# Substitutions in a minibinder against ferrous iron transport protein A

The starting design is a 65-residue minibinder that lays its N-terminal loop and first helix against ferrous iron transport protein A from Flavobacteriaceae, with support from a second helix. All structures and outcomes here are computed predictions, untested by experiment.

Target sequence: MTATVAQLRRGQKGIIKEFSDDSLPIKLLELGCLPGNQIEMIQIAPLNDPIYINVNGSHIAIRRETAHLIELDLIEDTHTL

Starting design: SNEIYTPEEMGFLFIEQSIQYIENGGKISKKEVEEIFETFKDLMSEKGLEEYEKKFEEALEAVEQ

Modelled complex:
């Protein structure tokens, strides 16, 4: 199942899909925002922008505009009873 | 433009936005404000934490009105 980072709910995770090199700021690429890496949505700011994420271990907040550009394959949560 | 925030910057931005949202007539629960505080409190510097705790109290007072 696919979604953008802007569509994640709190605690949801996804694997970054392929994207054009020019679609994201270089700083995000340097922080590990690359295809195959994991993003977890931690929290959305009360005014709905920015979005706090964990990108492969780096804790950052990004603009919702940028989040819309990052497509993910969603990771299914493993439930334990 | 500034597209990336540090954890301490995020924490202050989020708690301050909570207060602003309430002052503009928005509704935010006590639980939501508490979750913001719990997320960021351990990411603050020692000096920043004292200021952050005061902001948290301000946000709780705003929610309770």
């Amino acid at each position: 199942m696919t979604a953008t980072v802007a569509q994640l709910r709190r605690g949801q995770k996804g694997i970054i899909k392929e994207f054009s090199d020019d679609s994201l700021p270089i700083k995000l690429l340097e922080l590990g925002c690359l295809p195959g890496n994991q993003i977890e949505m931690i929290q959305i700011a009360p005014l709905n922008d920015p979005i706090y994420i964990n990108v492969n271990g780096s804790h950052i907040a990004i603009r919702r505009e940028t989040a819309h550009l990052i497509e993910l394959d969603l990771i299914e949560d493993t439930h334990t009873l | 433009s500034n597209e990336i925030y540090t954890p301490e910057e995020m924490g202050f931005l989020f708690i301050e936005q909570s207060i602003q949202y309430i002052e503009n007539g928005g509704k935010i629960s006590k639980k939501e404000v508490e979750e913001i505080f719990e997320t960021f409190k351990d990411l603050m510097s020692e000096k920043g934490l004292e200021e952050y705790e005061k902001k948290f109290e301000e946000a709780l007072e705003a929610v309770e009105q």

In the binder's loop, Ile4 sits against target Lys27, Leu28, Leu31 and Ile60, while Tyr5 pairs its backbone with target Ala61. Along the first helix, Met10 meets target Tyr52, Ile60 and Ala61, and Phe14 covers target Gln43 through Pro46 and Tyr52. Binder Leu13, Gln17, Gln20, Tyr21 and Ile28 line the target loop from Pro46 to Pro50.

## The N-terminal loop and first helix

Relative to the starting design, Asn2Pro + Leu13Ile is predicted to favor complex formation. Ile13 rests on target Pro50 as leucine did, and position 2 still only grazes target Arg63. Binder Glu3 gains a contact with target Pro25. Proline may restrain the loop helpfully, but the two effects cannot be separated. Both substitutions are carried forward.

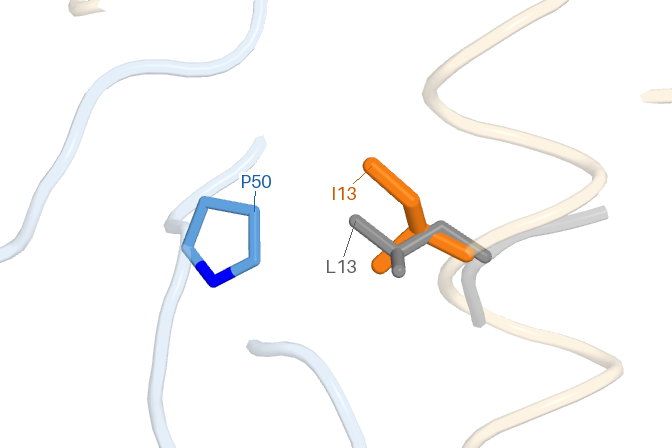
Leu13Ile beside target Pro50, with the old side chain gray, the new one orange and the target blue. Throughout, dashed lines are the polar contacts of just the one model drawn; a bond that most other predictions lack is treated as absent in the text.

With Ser1Glu + Ile13Leu + Gln17Glu, the binder's hold is expected to loosen. Position 1 loses its faint touch on target Arg63, and Leu13 stays on target Pro50. Glu17 keeps the hydrogen bond to the backbone of target Leu47 but loses the one to Asp49, plausibly because a carboxylate cannot donate a hydrogen bond as an amide can.

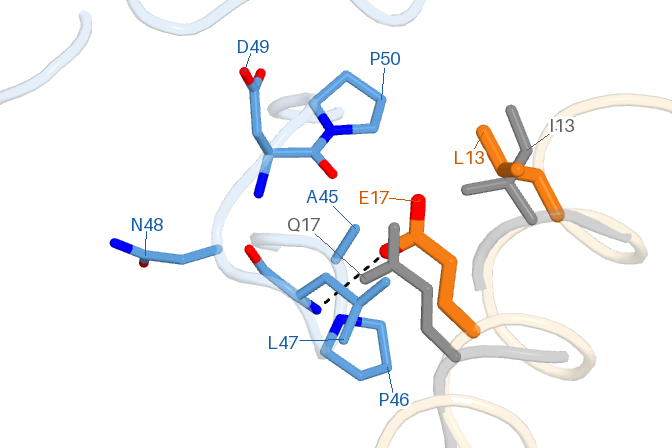
Gln17Glu and Ile13Leu along target Ala45 to Pro50.

Ile4Glu + Phe14Leu + Thr39His greatly weakens predicted binding. The binder has no reliable placement, so only the old contacts offer clues. A charge replaces Ile4 in a largely hydrophobic patch, the broad Phe14 ring disappears, and position 39 grows beside target Tyr52. Any of these could contribute.

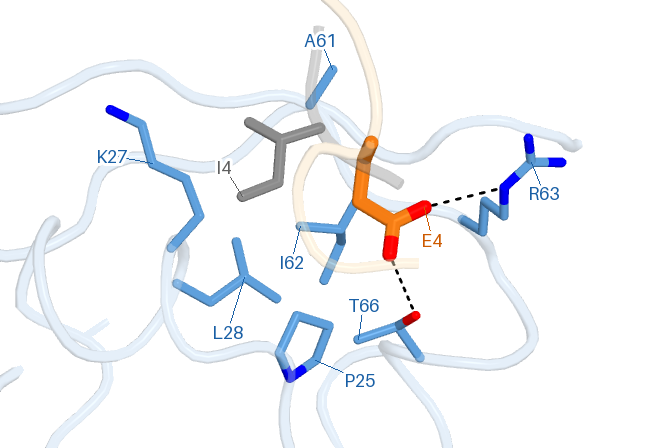
Ile4Glu near target Pro25, Lys27, Leu28 and Ala61.

Compared with the best design so far, Tyr5Leu + Met10Ile + Gln17Ile is computed to strongly disfavor the complex. No dependable arrangement emerges. Isoleucine cannot make the side-chain hydrogen bonds of Gln17, and the other substitutions reshape residues that lay against target Ala61, so the damage may be shared.

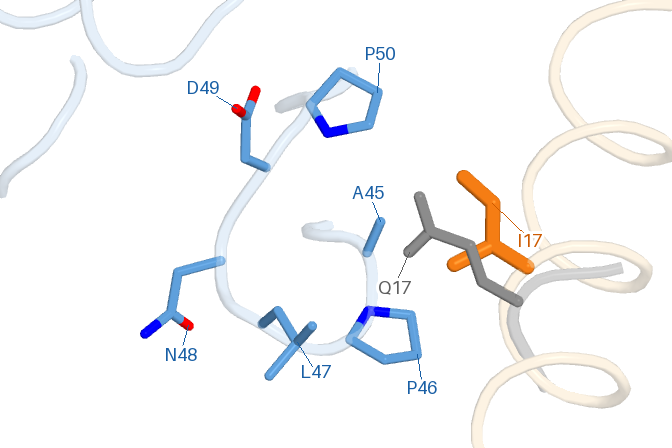
Gln17Ile beside target Pro46, Leu47 and Asp49.

When Glu3Arg + Tyr5Ala is present, the modelled hold loosens sharply. The binder's position is again uncertain. Glu3 had touched target Pro25, and Tyr5 target Pro50 and Ala61. Alanine can still form backbone hydrogen bonds, so the missing ring or the reversed charge may be at fault.

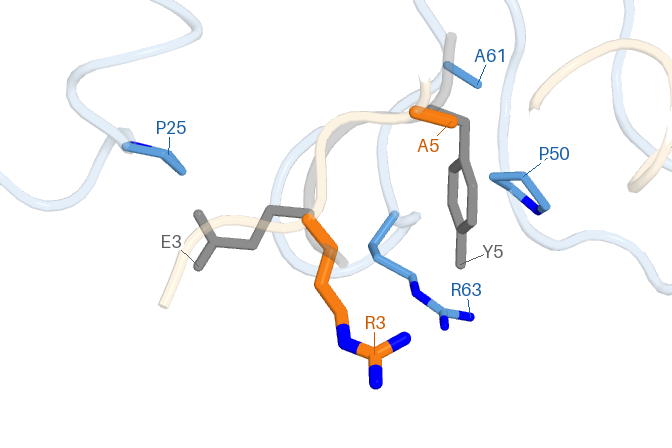
Tyr5Ala and Glu3Arg with target Pro25, Pro50, Ala61 and Arg63.

The predicted effect of Tyr5Trp + Gln17Val is to weaken binding severely. There is no trustworthy complex to inspect. Tryptophan may be too large for the site by target Pro50 and Ala61, while valine gives up the amide that bonded to target Leu47 and Asp49.

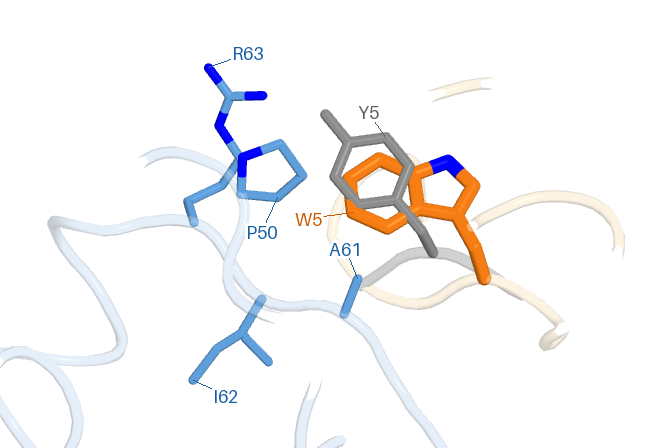
Tyr5Trp near target Pro50 and Ala61 to Arg63.

## Around target Pro46, Leu47 and Arg10

Against the best design so far, Ile28Met + Leu43Tyr is predicted to strongly favor complex formation. Met28 lies on target Pro46 as isoleucine did. Tyr43 still brushes target Tyr52 and now just reaches target His59, while binder Thr39 loses contact with target Tyr52. These small shifts do not explain so large a gain. Both substitutions are kept.

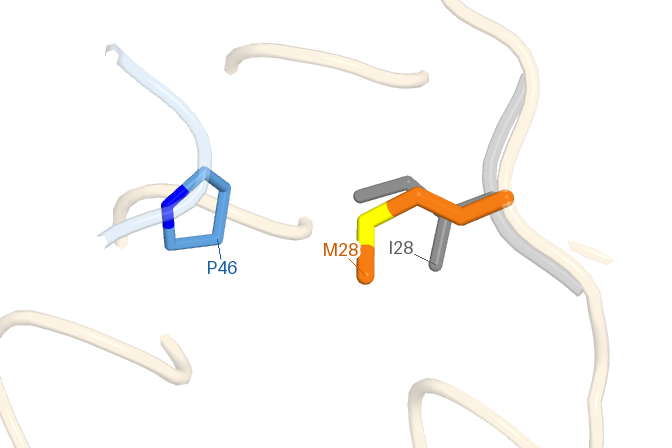
Ile28Met next to target Pro46.

With Tyr21Leu + Glu35Asp in place, the hold is expected to loosen. Leu21 still meets target Leu47, but the shorter Asp35 loses the salt bridge that glutamate made with target Arg10. From this design alone, either substitution could be responsible.

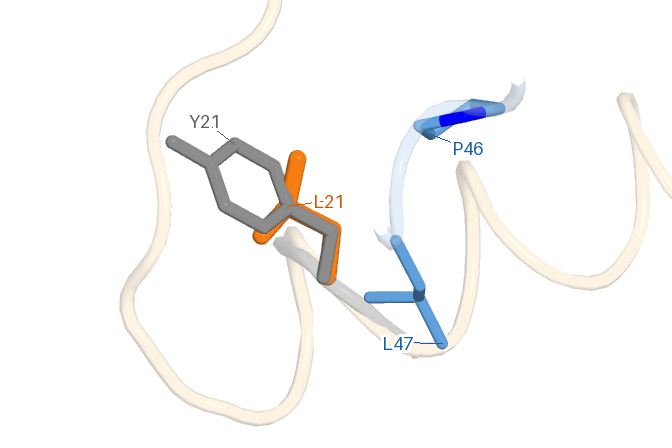
Tyr21Leu beside target Pro46 and Leu47.

Lys31Arg + Glu35Asp leaves predicted binding about as it is, and is not kept. Neither residue at position 31 makes a lasting target contact, and the bridge to target Arg10 is lost again. That bridge therefore seems dispensable, which points toward Tyr21Leu as the cost in the previous design.

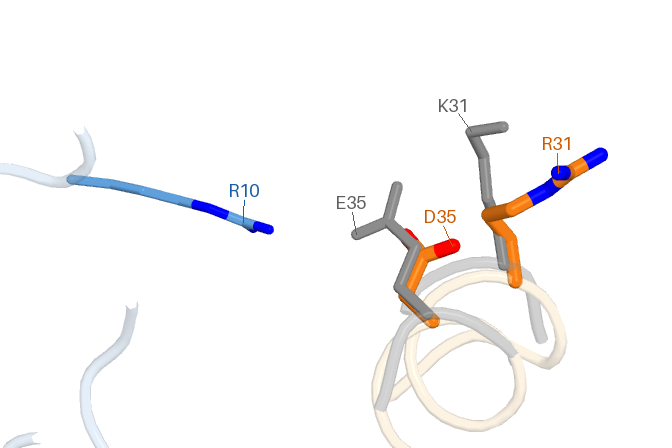
Glu35Asp and Lys31Arg with target Arg10.

## The target's strands and neighboring loops

Relative to the best design so far, Ile4Leu + Ser18Ala + Glu35Asp is computed to heavily disfavor the complex. Leu4 retains target Leu31 and Ile60 but loses Lys27 and Leu28, and binder Tyr5 loses both its packing and its backbone hydrogen bond. Asp35 keeps the salt bridge here, and binder Ala18, Ile36 and Thr39 gain contacts, evidently without compensating. Isoleucine's branching near the backbone may help seat the whole loop, though this is not tested alone.

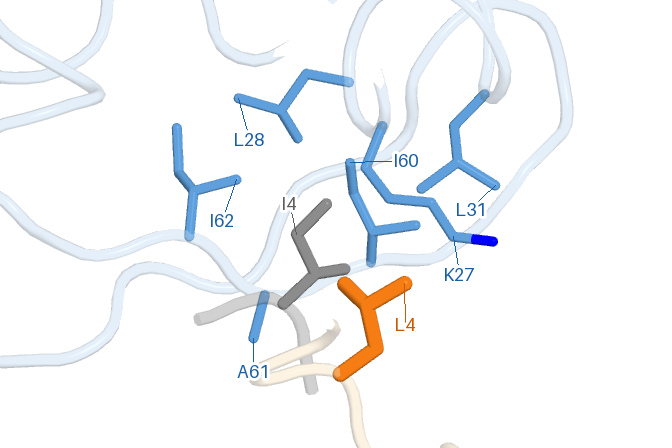
Ile4Leu among target Lys27, Leu28, Leu31 and Ile60.

Given Tyr5Ser + Ile13Ser, the predicted hold becomes far looser. The binder cannot be placed with any certainty. Both original side chains lay against target Pro50, and small polar serines probably leave its nonpolar ring poorly covered.

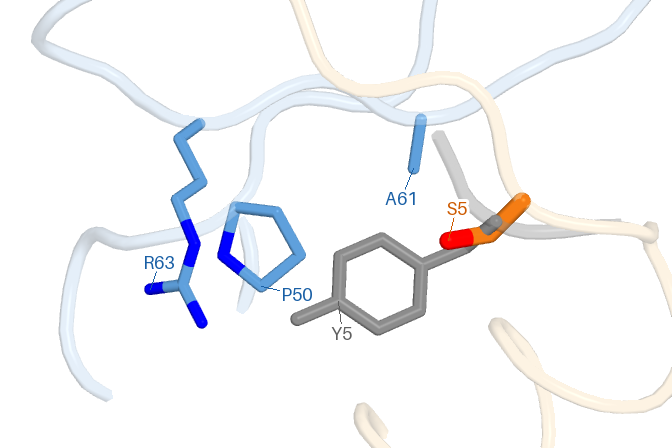
Tyr5Ser, laid onto the earlier design's pose, with target Pro50, Ala61 and Arg63.

Ile13Leu + Glu35Phe weakens modelled binding by a wide margin. Leu13 remains on target Pro50, while Phe35 trades the salt bridge for packing against target Arg10 and Gln43. Losing that bridge was tolerated earlier, so a bulky ring among polar residues, or the return to leucine at 13, is a likelier cause.

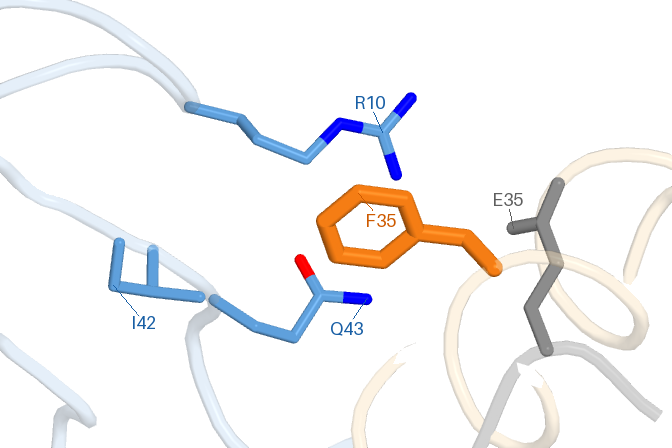
Glu35Phe near target Arg10, Ile42 and Gln43.

Compared with the best design so far, Met10Ala + Tyr21Leu + Glu35Asp is predicted to strongly favor complex formation. Ala10 keeps target Tyr52 but gives up Ile60 and Ala61. Leu21 stays on target Leu47, and Asp35 bridges to target Arg10. Binder Pro7 now reaches target Tyr52, Ile36 meets target Pro46, and Thr39 hydrogen-bonds to target Gln43.

The other two substitutions were unfavorable together on this same background, so the gain traces to adding Met10Ala. A smaller side chain may let both helices settle closer to the target. All three substitutions are carried forward.

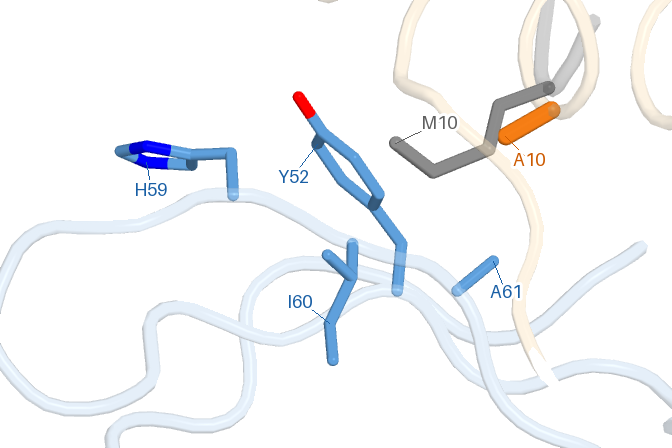
Met10Ala facing target Tyr52, His59, Ile60 and Ala61.

## The surface from target Gln43 to Tyr52

With Glu3Ile + Phe14Trp, the binder's hold is expected to stay much the same. Ile3 keeps the contact with target Pro25. Trp14 extends to target Pro50, Ile51 and Ala61 and hydrogen-bonds to target Gln43 and the Ile44 backbone, but binder Ile36 leaves target Pro46. The added contacts bring no clear benefit, and the pair is not kept.

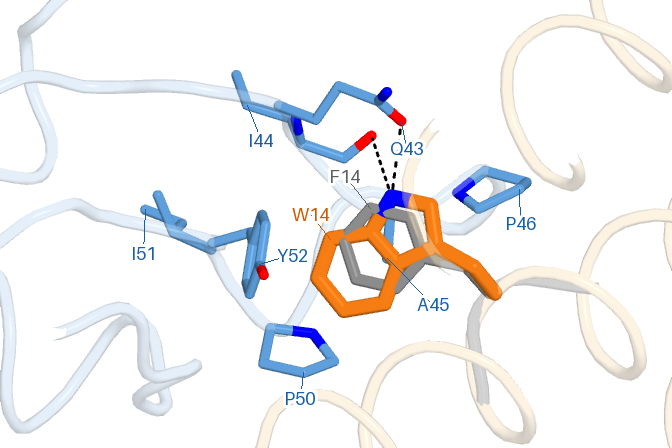
Phe14Trp against target Gln43 to Pro46 and Pro50 to Tyr52.

Ser18Phe + Leu21Val + Tyr43Ile leaves computed binding essentially unchanged, and is not adopted. Phe18 only skims target Pro46, as serine did, Val21 keeps target Leu47, and Ile43 loses tyrosine's faint contacts. Binder Tyr5 gains a hydrogen bond to target Arg63 as Thr39 loses its bond to target Gln43. These positions may be tolerant, or the effects may cancel.

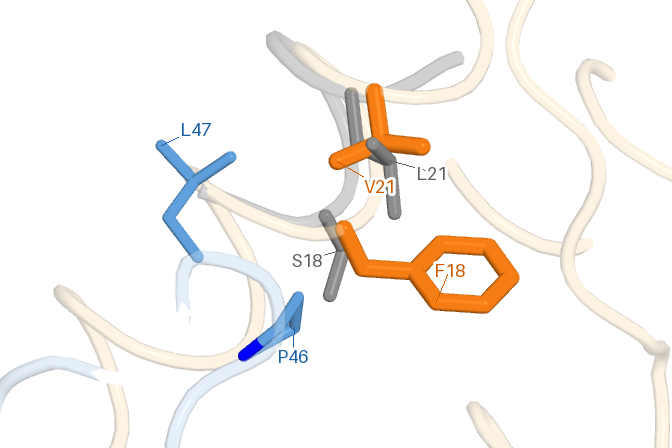
Leu21Val and Ser18Phe by target Pro46 and Leu47.

Against the best design so far, Glu3Val + Gln17Tyr + Ser18Leu is predicted to disfavor the complex. Val3 stays on target Pro25. Tyr17 preserves the packing but loses the hydrogen bonds to target Leu47 and Asp49, and Leu18 settles on target Pro46 as binder Met28 leaves it. These losses apparently outweigh new contacts between binder Tyr5 and target Arg63.

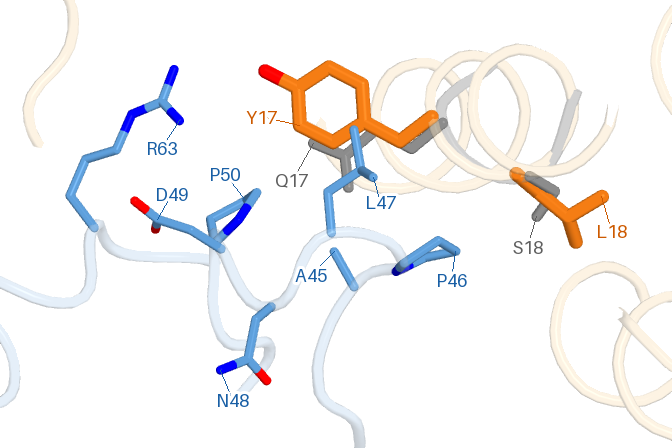
Gln17Tyr and Ser18Leu with target Ala45 to Pro50 and Arg63.

Once Met28Ala + Phe40Trp is present, the modelled hold loosens greatly. Ala28 no longer reaches target Pro46, while Trp40 stays on target Tyr52. Binder Ile36 also loses target Pro46, and Thr39 loses target Gln43 and Tyr52. Either the gap at 28 or the bulk at 40 could be unseating the second helix.

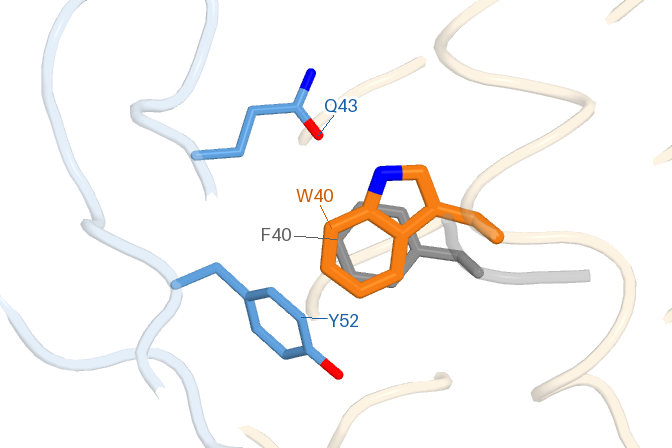
Phe40Trp beside target Gln43 and Tyr52.

## The whole interface

The best design overall carries Asn2Pro + Met10Ala + Leu13Ile + Tyr21Leu + Ile28Met + Glu35Asp + Leu43Tyr. It is predicted to bind far better than the starting design, with a confidently modelled interface.

Final design: SPEIYTPEEAGFIFIEQSIQLIENGGKMSKKEVEDIFETFKDYMSEKGLEEYEKKFEEALEAVEQ

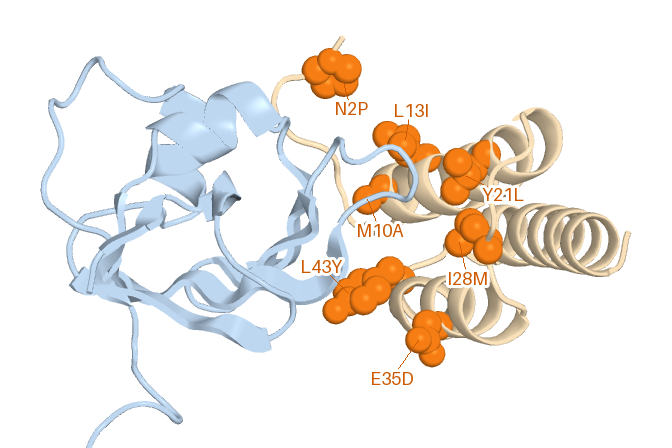
The final complex, with the target pale blue, the binder pale orange and the side chains that differ from the start as orange spheres.

The predictions favor a binder loop with isoleucine at 4, against target Lys27, Leu28, Leu31 and Ile60, and tyrosine at 5, covering target Pro50 while its backbone pairs with Ala61. On the first helix, they favor a small residue at 10, isoleucine at 13, an aromatic ring at 14, and glutamine at 17 to hydrogen-bond with the target loop's backbone. Nonpolar binder residues at 21, 28, 36 and 40 complete the cover of target Pro46, Leu47 and Tyr52. An acid at 35 suits target Arg10, although the salt bridge appears optional.

Because substitutions come in groups, the warnings are less certain for any one position. The predictions argue against charging or reshaping Ile4, replacing Tyr5, removing the Gln17 amide, putting a large ring at 35, or shrinking 28 while enlarging 40. They favor side chains that let the loop and both helices sit on the target together, even when that means a smaller residue at the interface.